Side-chain edits to a minibinder against ClpP

The target is ClpP, the proteolytic subunit of the bacterial ATP-dependent Clp protease. The binding site spans several helices, a pair of strands and nearby loops.

Target sequence: MAHNQYQIPIVIEKSGRGERAYDIYSRLLKDRIIFIGGGIDDDVANLVVAQLLFLSNEDAKADISIYINSPGGSVTAGLAIYDTMQFVRPDVATYCCGMAASMGAILLAGGTMGKRFTLPNSRVLIHQPLISGVVTGPATELDIAAREIIRLRKRLYEILAGHTKQSYEQVERDCDRNKWLDAEEAVKYGCVDQVLQHMPESLRQPSEGGGLEP

The starting design, a minibinder of 70 residues: GLRQVPVAEVEALGTLDDLFELLAEISQQQSRELARILAAGDEGAARENRREYLAQAARVILIYMAAKNR

Computed backbone of the complex, before any changes:
Amino acid sequence: MAHNQYQIPIVIEKSGRGERAYDIYSRLLKDRIIFIGGGIDDDVANLVVAQLLFLSNEDAKADISIYINSPGGSVTAGLAIYDTMQFVRPDVATYCCGMAASMGAILLAGGTMGKRFTLPNSRVLIHQPLISGVVTGPATELDIAAREIIRLRKRLYEILAGHTKQSYEQVERDCDRNKWLDAEEAVKYGCVDQVLQHMPESLRQPSEGGGLEP
Amino acid sequence: GLRQVPVAEVEALGTLDDLFELLAEISQQQSRELARILAAGDEGAARENRREYLAQAARVILIYMAAKNR
């Protein structure tokens, strides 16, 4: 099954002074929009961290917008993004479109309070971290691995509880098994602040020129 | 693989639009290489092409920031 996930469309912006070509993600970045549309691994995290730092350096006051459609991925990669979102000076608005699962849900809820959104048909999944694959080695090494995942779990629950305003104990109970939230349930739980039907005016550019040409 | 952009080329960029055009050039190189890879049906090479692109984009952005600051 062929996937366009590897291809990056080029768009042409026209103005009275000529034409410039951008890949679609660089064009979005120019508007302070970061898109996380897939699994979160170290390569994705390094790019998103670079984008956050870049946008913060370009304008320390204007909001950064992160759109999330992600099943999650590596906990440490996700935490690199999460920490950078807290570190940078601008507010970071988050938008769930499609799915925000696992570390994707952490990033969604980790947006600036009052600026966390979901589109109406999205799903949010919260659950405890998992060890993928087979862990092998002497008993001592297995014990070390188990202790580390338990430490990570506690930290992730602390983060989620803080951003949702749920108690740590409530989060612990809810994440023991997969917990799926629709858009309205995600608001009620505290993962996001509002369901949005339409694009916010803050993302609309009041400019005289420029258009996208596929 | 993808051409690795020399540090000096990134440091010589004058404007933000120049940076974005460089990123677009990297994307076009990635797309051309990907087309050959997909024609060969090599999923491993396609995954590596994606990794190379992500790493190069991050690298270019960070070099540009460093040059702008000093």

The target's helices offer nonpolar Leu29, Leu47, Ala50, Leu53 and Phe54, along with charged Lys30, Asp43 and Glu58. Its strands contribute Ile10, Arg20, Tyr22 and Asp23, and its loops add Tyr6, Ile8 and Asp41. The binder meets this surface with its second and third helices.

All structures and binding outcomes here are computed predictions, and none comes from an assay. Each candidate is made from the best design so far, called the incumbent, and compared with it.

1. What does A24T do in the binder's second helix? Result: Computed binding goes up, and this candidate becomes the incumbent. Ala24 simply rests against target Tyr22. Thr24 keeps that contact and reaches target Asp23, hydrogen bonding to both its backbone and its side chain. A small hydroxyl-bearing residue seems well matched to this polar stretch of strand.

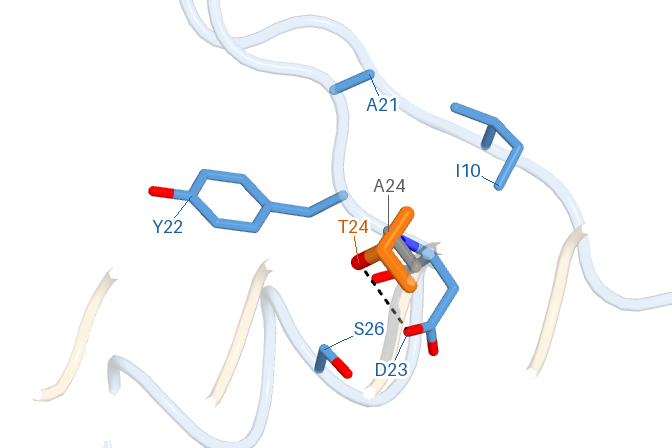
A24T, with the old side chain in gray, the new one in orange and target residues, including Tyr22 and Asp23, in blue. Here and below, any dashes link polar atoms that lie close in one sampled model; some don't hold up in repeat predictions, and the text doesn't count them.

2. How does L34W, farther along the same helix, fare? Result: The edit is predicted to be neutral, so Leu34 stays. Leucine lies against target Tyr6, whereas tryptophan lies against neighboring Gln7. The large ring apparently trades one loop contact for another of similar worth.

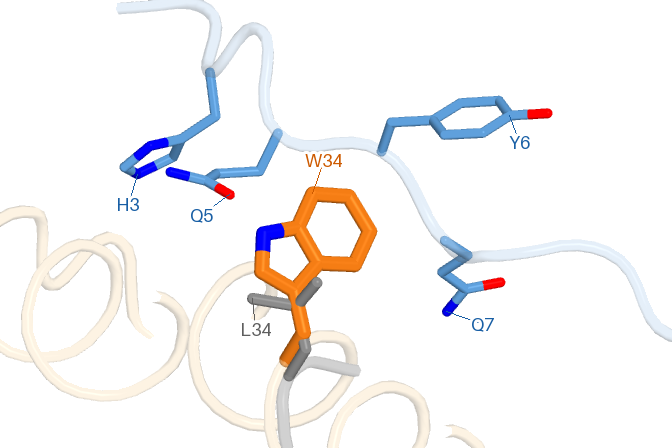
L34W beside target residues His3, Gln5, Tyr6 and Gln7.

3. What follows from M65F in the third helix? Result: This candidate is a poorer predicted binder and is set aside. Met65 touches target Leu53, Phe54 and Asn57, but the new ring misses Phe54. Binder Asn69 also loses its hydrogen bond to target Asn57, although binder Ala58 gains contact with target Asn46. A rigid ring may fit this spot less well than an aliphatic chain.

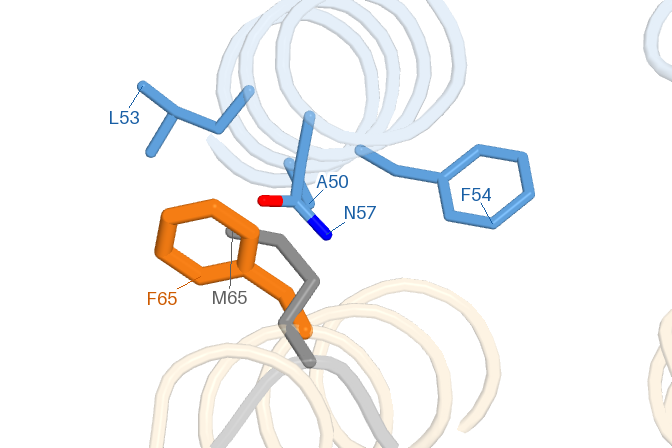
M65F with target residues Ala50, Leu53, Phe54 and Asn57.

4. What happens when F20L and T24S are made together in the second helix? Result: Computed binding holds about level, and neither edit is kept. Leu20 retains the phenylalanine's contacts with target Tyr22, Ser26 and Lys30 but gives up Leu29 and Phe54. Ser24 reproduces threonine's hydrogen bonds to target Asp23, which suggests that the hydroxyl is the useful feature. Elsewhere, binder Leu16 parts from target Glu58, and binder Ser27 loses its hydrogen bond to Asp23, at no evident net cost.

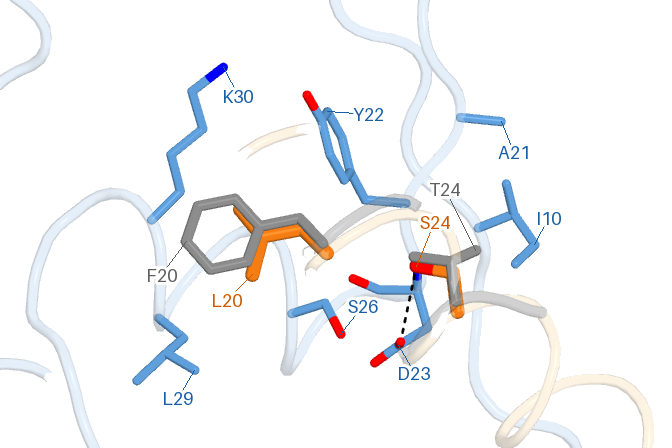
F20L and T24S among target residues including Tyr22, Asp23, Leu29 and Lys30.

5. How does F20W in the second helix combine with R50K in the third? Result: The candidate scores alongside the incumbent, which stays. Trp20 covers much the same target patch as phenylalanine: Tyr22, Leu29, Lys30 and Phe54. Lys50 exchanges arginine's salt bridge to target Asp41 for a hydrogen bond to the backbone of target Gln5. Binder Glu43 picks up target Tyr6, while binder Asp17 and Glu21 lose polar contacts, so gains and losses may cancel.

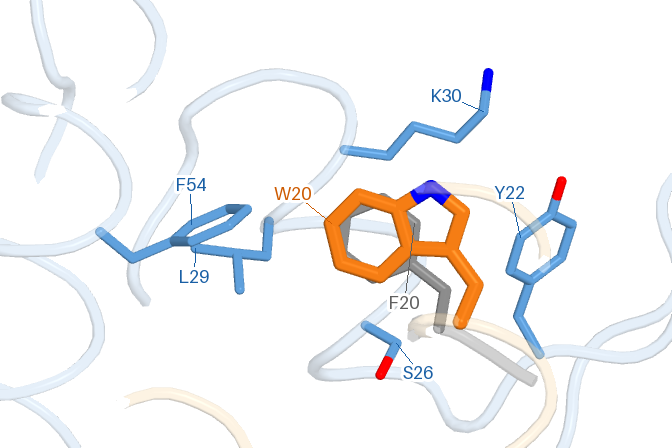
F20W with target residues Tyr22, Ser26, Leu29, Lys30 and Phe54.

6. Does L34V, in the second helix, alter predicted affinity? Result: No real change is expected, and the edit is dropped. The shorter valine still reaches target Tyr6 and also meets Gln7. Binder Ser31 gains a hydrogen bond to the backbone of target Ile8, while binder Ala57 leaves target Leu47. Position 34 appears to accept nonpolar side chains of quite different sizes.

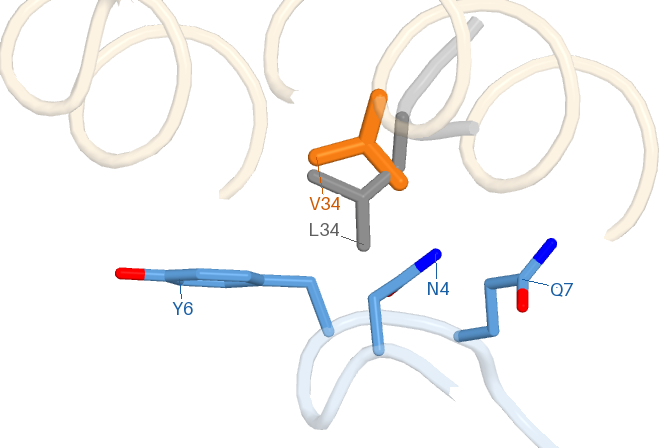
L34V near target residues Asn4, Tyr6 and Gln7.

7. What is the effect of E43K, a charge reversal in the third helix? Result: It is predicted to be neutral, and the binder keeps Glu43. Neither side chain makes a lasting contact with the target, which probably explains why the charge matters so little. The contact between binder Ala57 and target Leu47 again disappears without an apparent penalty.

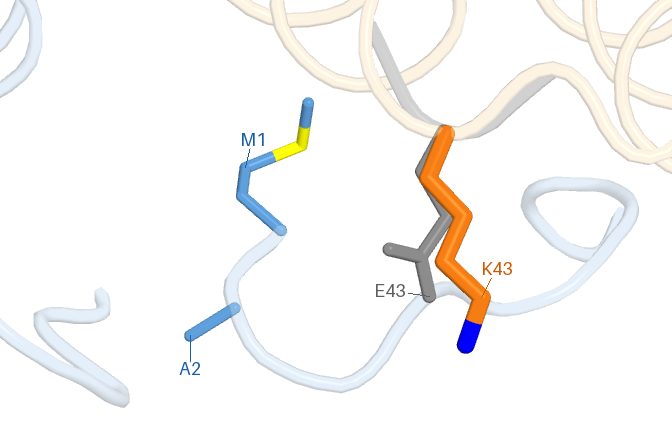
E43K shown with target residues Met1 and Ala2.

8. What comes of L16S, near the start of the second helix? Result: The edit is expected to enhance affinity and joins A24T in the incumbent. Leu16 leans on target Phe54 and Glu58. Serine stays in touch with Phe54 and forms a hydrogen bond to Glu58. A hydroxyl is plausibly a better neighbor for that carboxylate than a bulky hydrocarbon is.

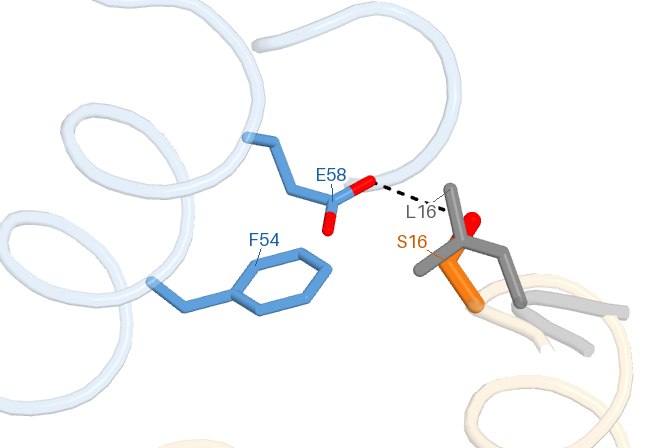
L16S next to target residues Phe54 and Glu58.

9. How does the design respond to F20D in the second helix with I61Q in the third? Result: Computed binding goes down sharply, and both edits are discarded. In the incumbent, Phe20 sits among target Tyr22, Leu29, Lys30 and Phe54, while Ile61 covers target Ala50 and Phe54. The candidate cannot be placed reliably on the target, so its contacts are unknown. Burying a charge and an amide in this largely nonpolar patch is probably costly, though their separate effects cannot be told apart.

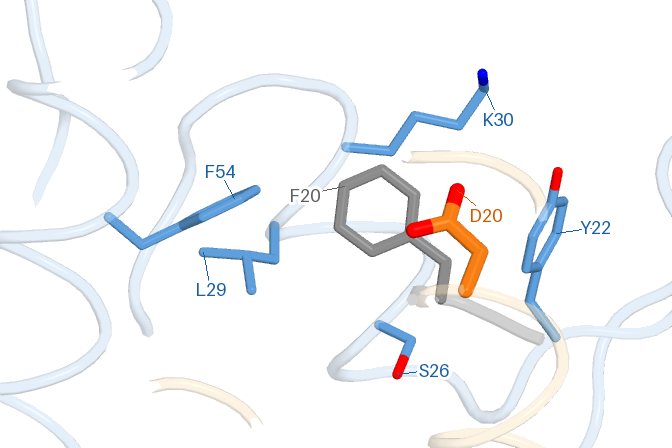
F20D, overlaid on the earlier design's pose, with target residues including Tyr22, Leu29, Lys30 and Phe54.

10. What do R47Y and I61M do together in the third helix? Result: The pair is predicted to be deleterious and is not retained. Binder position 47 stays marginal, grazing target Tyr6 as arginine and Asp41 as tyrosine. Met61 keeps isoleucine's contacts with target Ala50 and Phe54 and adds Leu29 and Gln51, while binder Arg51 gains a salt bridge to target Asp43. These added contacts do not explain the decline, and neither edit can be singled out.

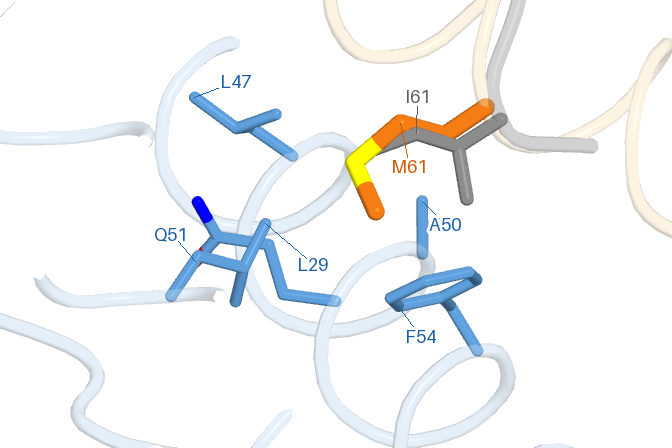
I61M amid target residues Leu29, Leu47, Ala50, Gln51 and Phe54.

11. How does F20L perform on its own? Result: It scores about even with the incumbent, and Phe20 remains. Leucine holds on to target Tyr22, Leu29 and Lys30, losing Phe54 but gaining Ser26. This second-helix position seems to call for nonpolar bulk without requiring an aromatic ring.

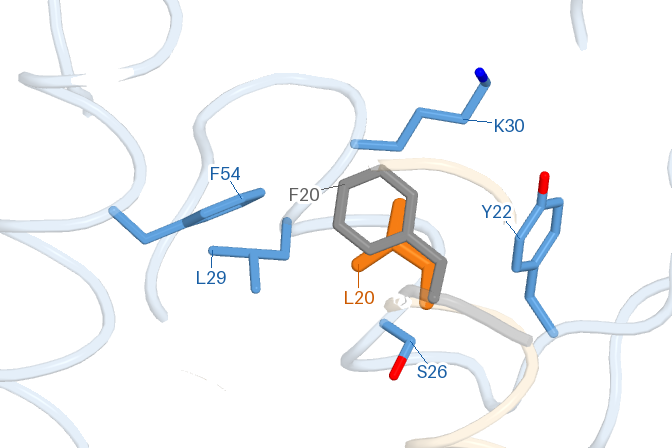
F20L facing target residues Tyr22, Ser26, Leu29, Lys30 and Phe54.

12. What happens when E21D shortens an acidic side chain in the second helix? Result: Predicted affinity is essentially unchanged, so Glu21 stays. Both acids form a salt bridge with target Arg20, whose long, flexible side chain can presumably accommodate either. A new contact between binder Leu38 and target Asn4 brings no clear benefit.

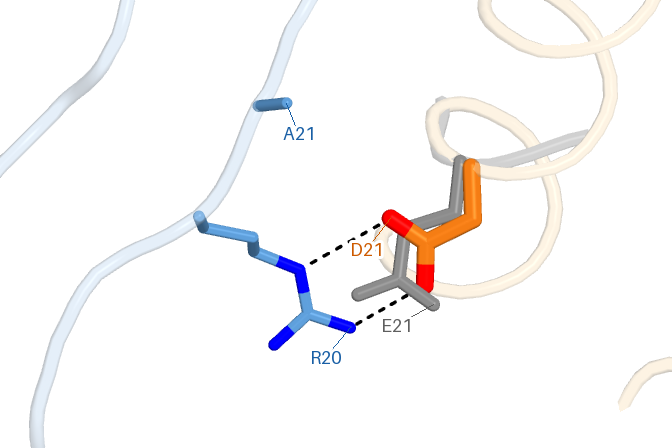
E21D beside target residues Arg20 and Ala21.

13. Where do R50K and R51W, neighbors in the third helix, leave the design? Result: The candidate is a far poorer predicted binder, and the incumbent stands. Before the edits, Arg50 only brushes target Asp41 and Val44, and Arg51 only brushes target Asp43. Afterward, Lys50 lies against target Tyr6 and Trp51 against Asp43. Replacing a positive charge with a large ring beside an acidic patch may be the problem. R50K is tolerated in candidate 5, which points toward R51W, but neither edit is tested alone.

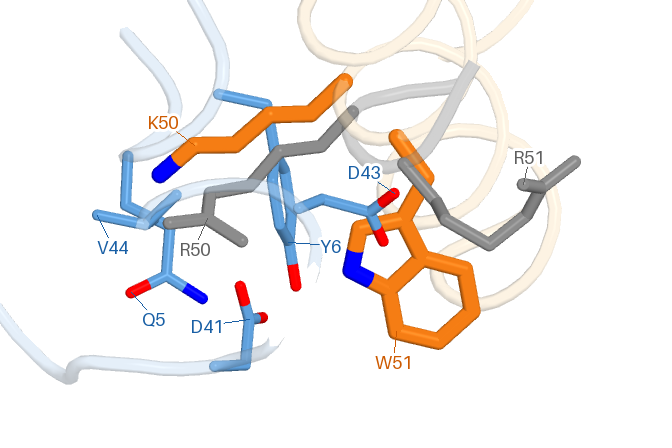
R50K and R51W with target residues including Tyr6, Asp41 and Asp43.

14. What about A35S in the second helix together with A46M in the third? Result: The combination is predicted to be neutral and is left behind. Ser35 turns alanine's faint contact with target Gln7 into a hydrogen bond. Met46 loses alanine's contact with target Tyr6 and finds no stable partner. The changes may offset each other, or both may matter little.

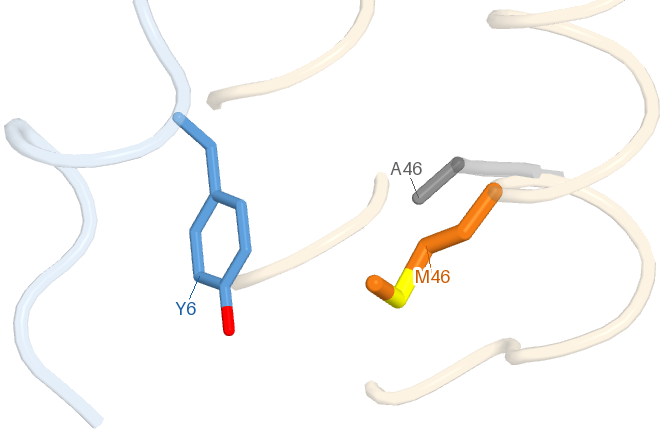
A46M shown with target residue Tyr6.

15. How does L38F, late in the second helix, compare? Result: Computed binding stays about where it is, and Leu38 is retained. Leucine has no persistent target contact, while phenylalanine reaches target Tyr6. Pairing aromatic rings can be favorable, but this loop may be too mobile or exposed to reward it.

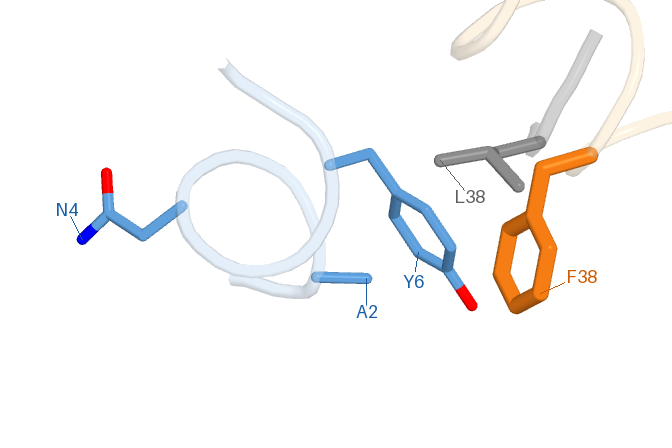
L38F near target residues Ala2, Asn4 and Tyr6.

16. What does T24H change where the second helix meets the target's strands? Result: The edit is expected to reduce affinity, so Thr24 stays. Histidine keeps the hydrogen bond to the backbone of target Asp23 and spreads over Ile10, Ala21 and Tyr22. However, both it and binder Ser27 lack the incumbent's hydrogen bonds to the Asp23 side chain. The broader packing apparently fails to make up for what a small hydroxyl group provides.

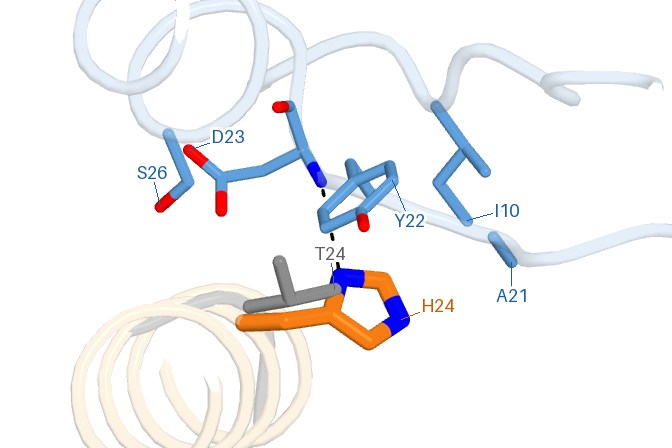
T24H among target residues Ile10, Ala21, Tyr22, Asp23 and Ser26.

17. What is the outcome of S27R in the second helix with M65I in the third? Result: This candidate scores above the incumbent and replaces it, carrying both edits forward. Arg27 gives up serine's hydrogen bond to target Asp23 but still lies against that residue and extends to target Ile8. Ile65 preserves methionine's contacts with target Leu53 and Phe54. Binder Glu21 also settles against target Tyr22, while binder Tyr53 leaves Ile8. A positive charge near Asp23 could help, as could a less flexible nonpolar residue at position 65, but the credit belongs to the pair.

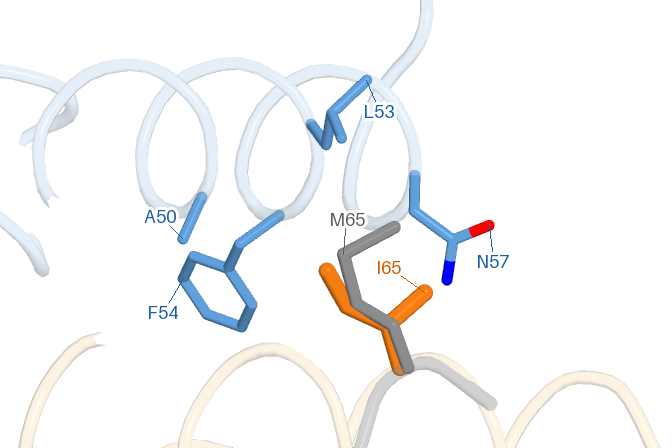
M65I with target residues Ala50, Leu53, Phe54 and Asn57.

18. How do L19P and L38I, toward opposite ends of the second helix, affect the design? Result: Together they are predicted to be strongly deleterious, and neither is kept. Pro19 touches target Phe54 as leucine does, and position 38 merely shifts a glancing contact from target Asn4 to His3. Binder Phe20 gains target Ser26, but binder Ser16 loses target Phe54 and Glu58, and binder Asp17 no longer rests on target Arg20. Proline lacks a backbone amide hydrogen and may distort the start of the helix, making it the likelier cause, though it is not tested alone.

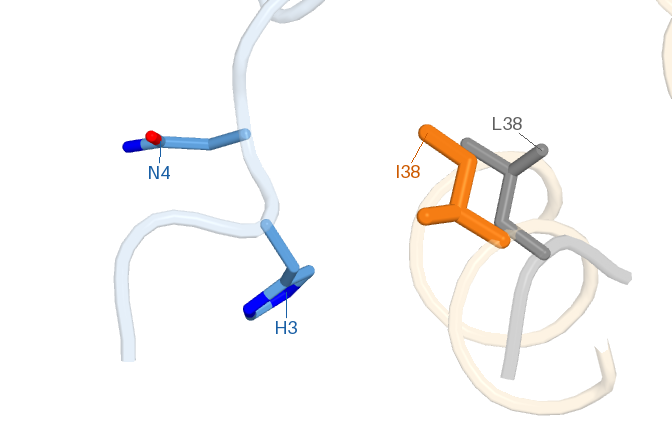
L38I beside target residues His3 and Asn4.

The best design overall is candidate 17, which carries L16S, A24T, S27R and M65I. It is a far better predicted binder than the starting design, and its interface is modelled with confidence.

Final sequence: GLRQVPVAEVEALGTSDDLFELLTEIRQQQSRELARILAAGDEGAARENRREYLAQAARVILIYIAAKNR

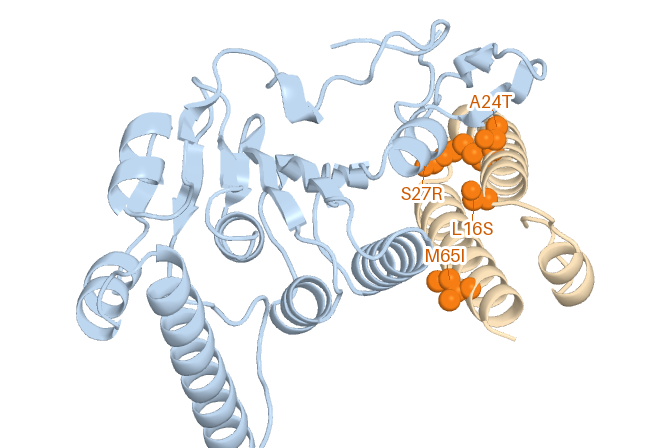
The whole final complex, with the target in pale blue, the binder in pale orange and the side chains that differ from the start as orange spheres.

What does this target want from a binder? The predictions favor a nonpolar center around target Phe54, supplied by binder Leu19, Phe20, Ile61, Tyr64 and Ile65. Binder Ala57, Ala58 and Leu62 extend it over target Leu47 and Ala50. Leucine can stand in at binder position 20, as can tryptophan in the pair tested, while position 65 seems to suit an aliphatic chain better than phenylalanine.

Around that center, they favor small hydroxyl side chains facing acids: binder Ser16 at target Glu58, and binder Thr24 at target Asp23. Arg27 is favored in combination with Ile65. Charges are complementary in the final model, where binder Asp17, Asp18 and Glu21 meet target Lys30 and Arg20, and binder Arg50 and Arg51 meet target Asp41 and Asp43. Edits toward the target's N-terminal loop, at binder positions 34, 35, 38, 43 and 46, bring no predicted gain.

The predictions argue against histidine at binder position 24 and phenylalanine at 65. On the evidence of paired edits, they also disfavor polar residues at 20 and 61, tyrosine at 47 with methionine at 61, lysine at 50 with tryptophan at 51, and probably proline within the second helix. Extra contacts alone do not ensure better computed binding, which appears to depend more on how well each side chain's chemistry matches the surface it faces.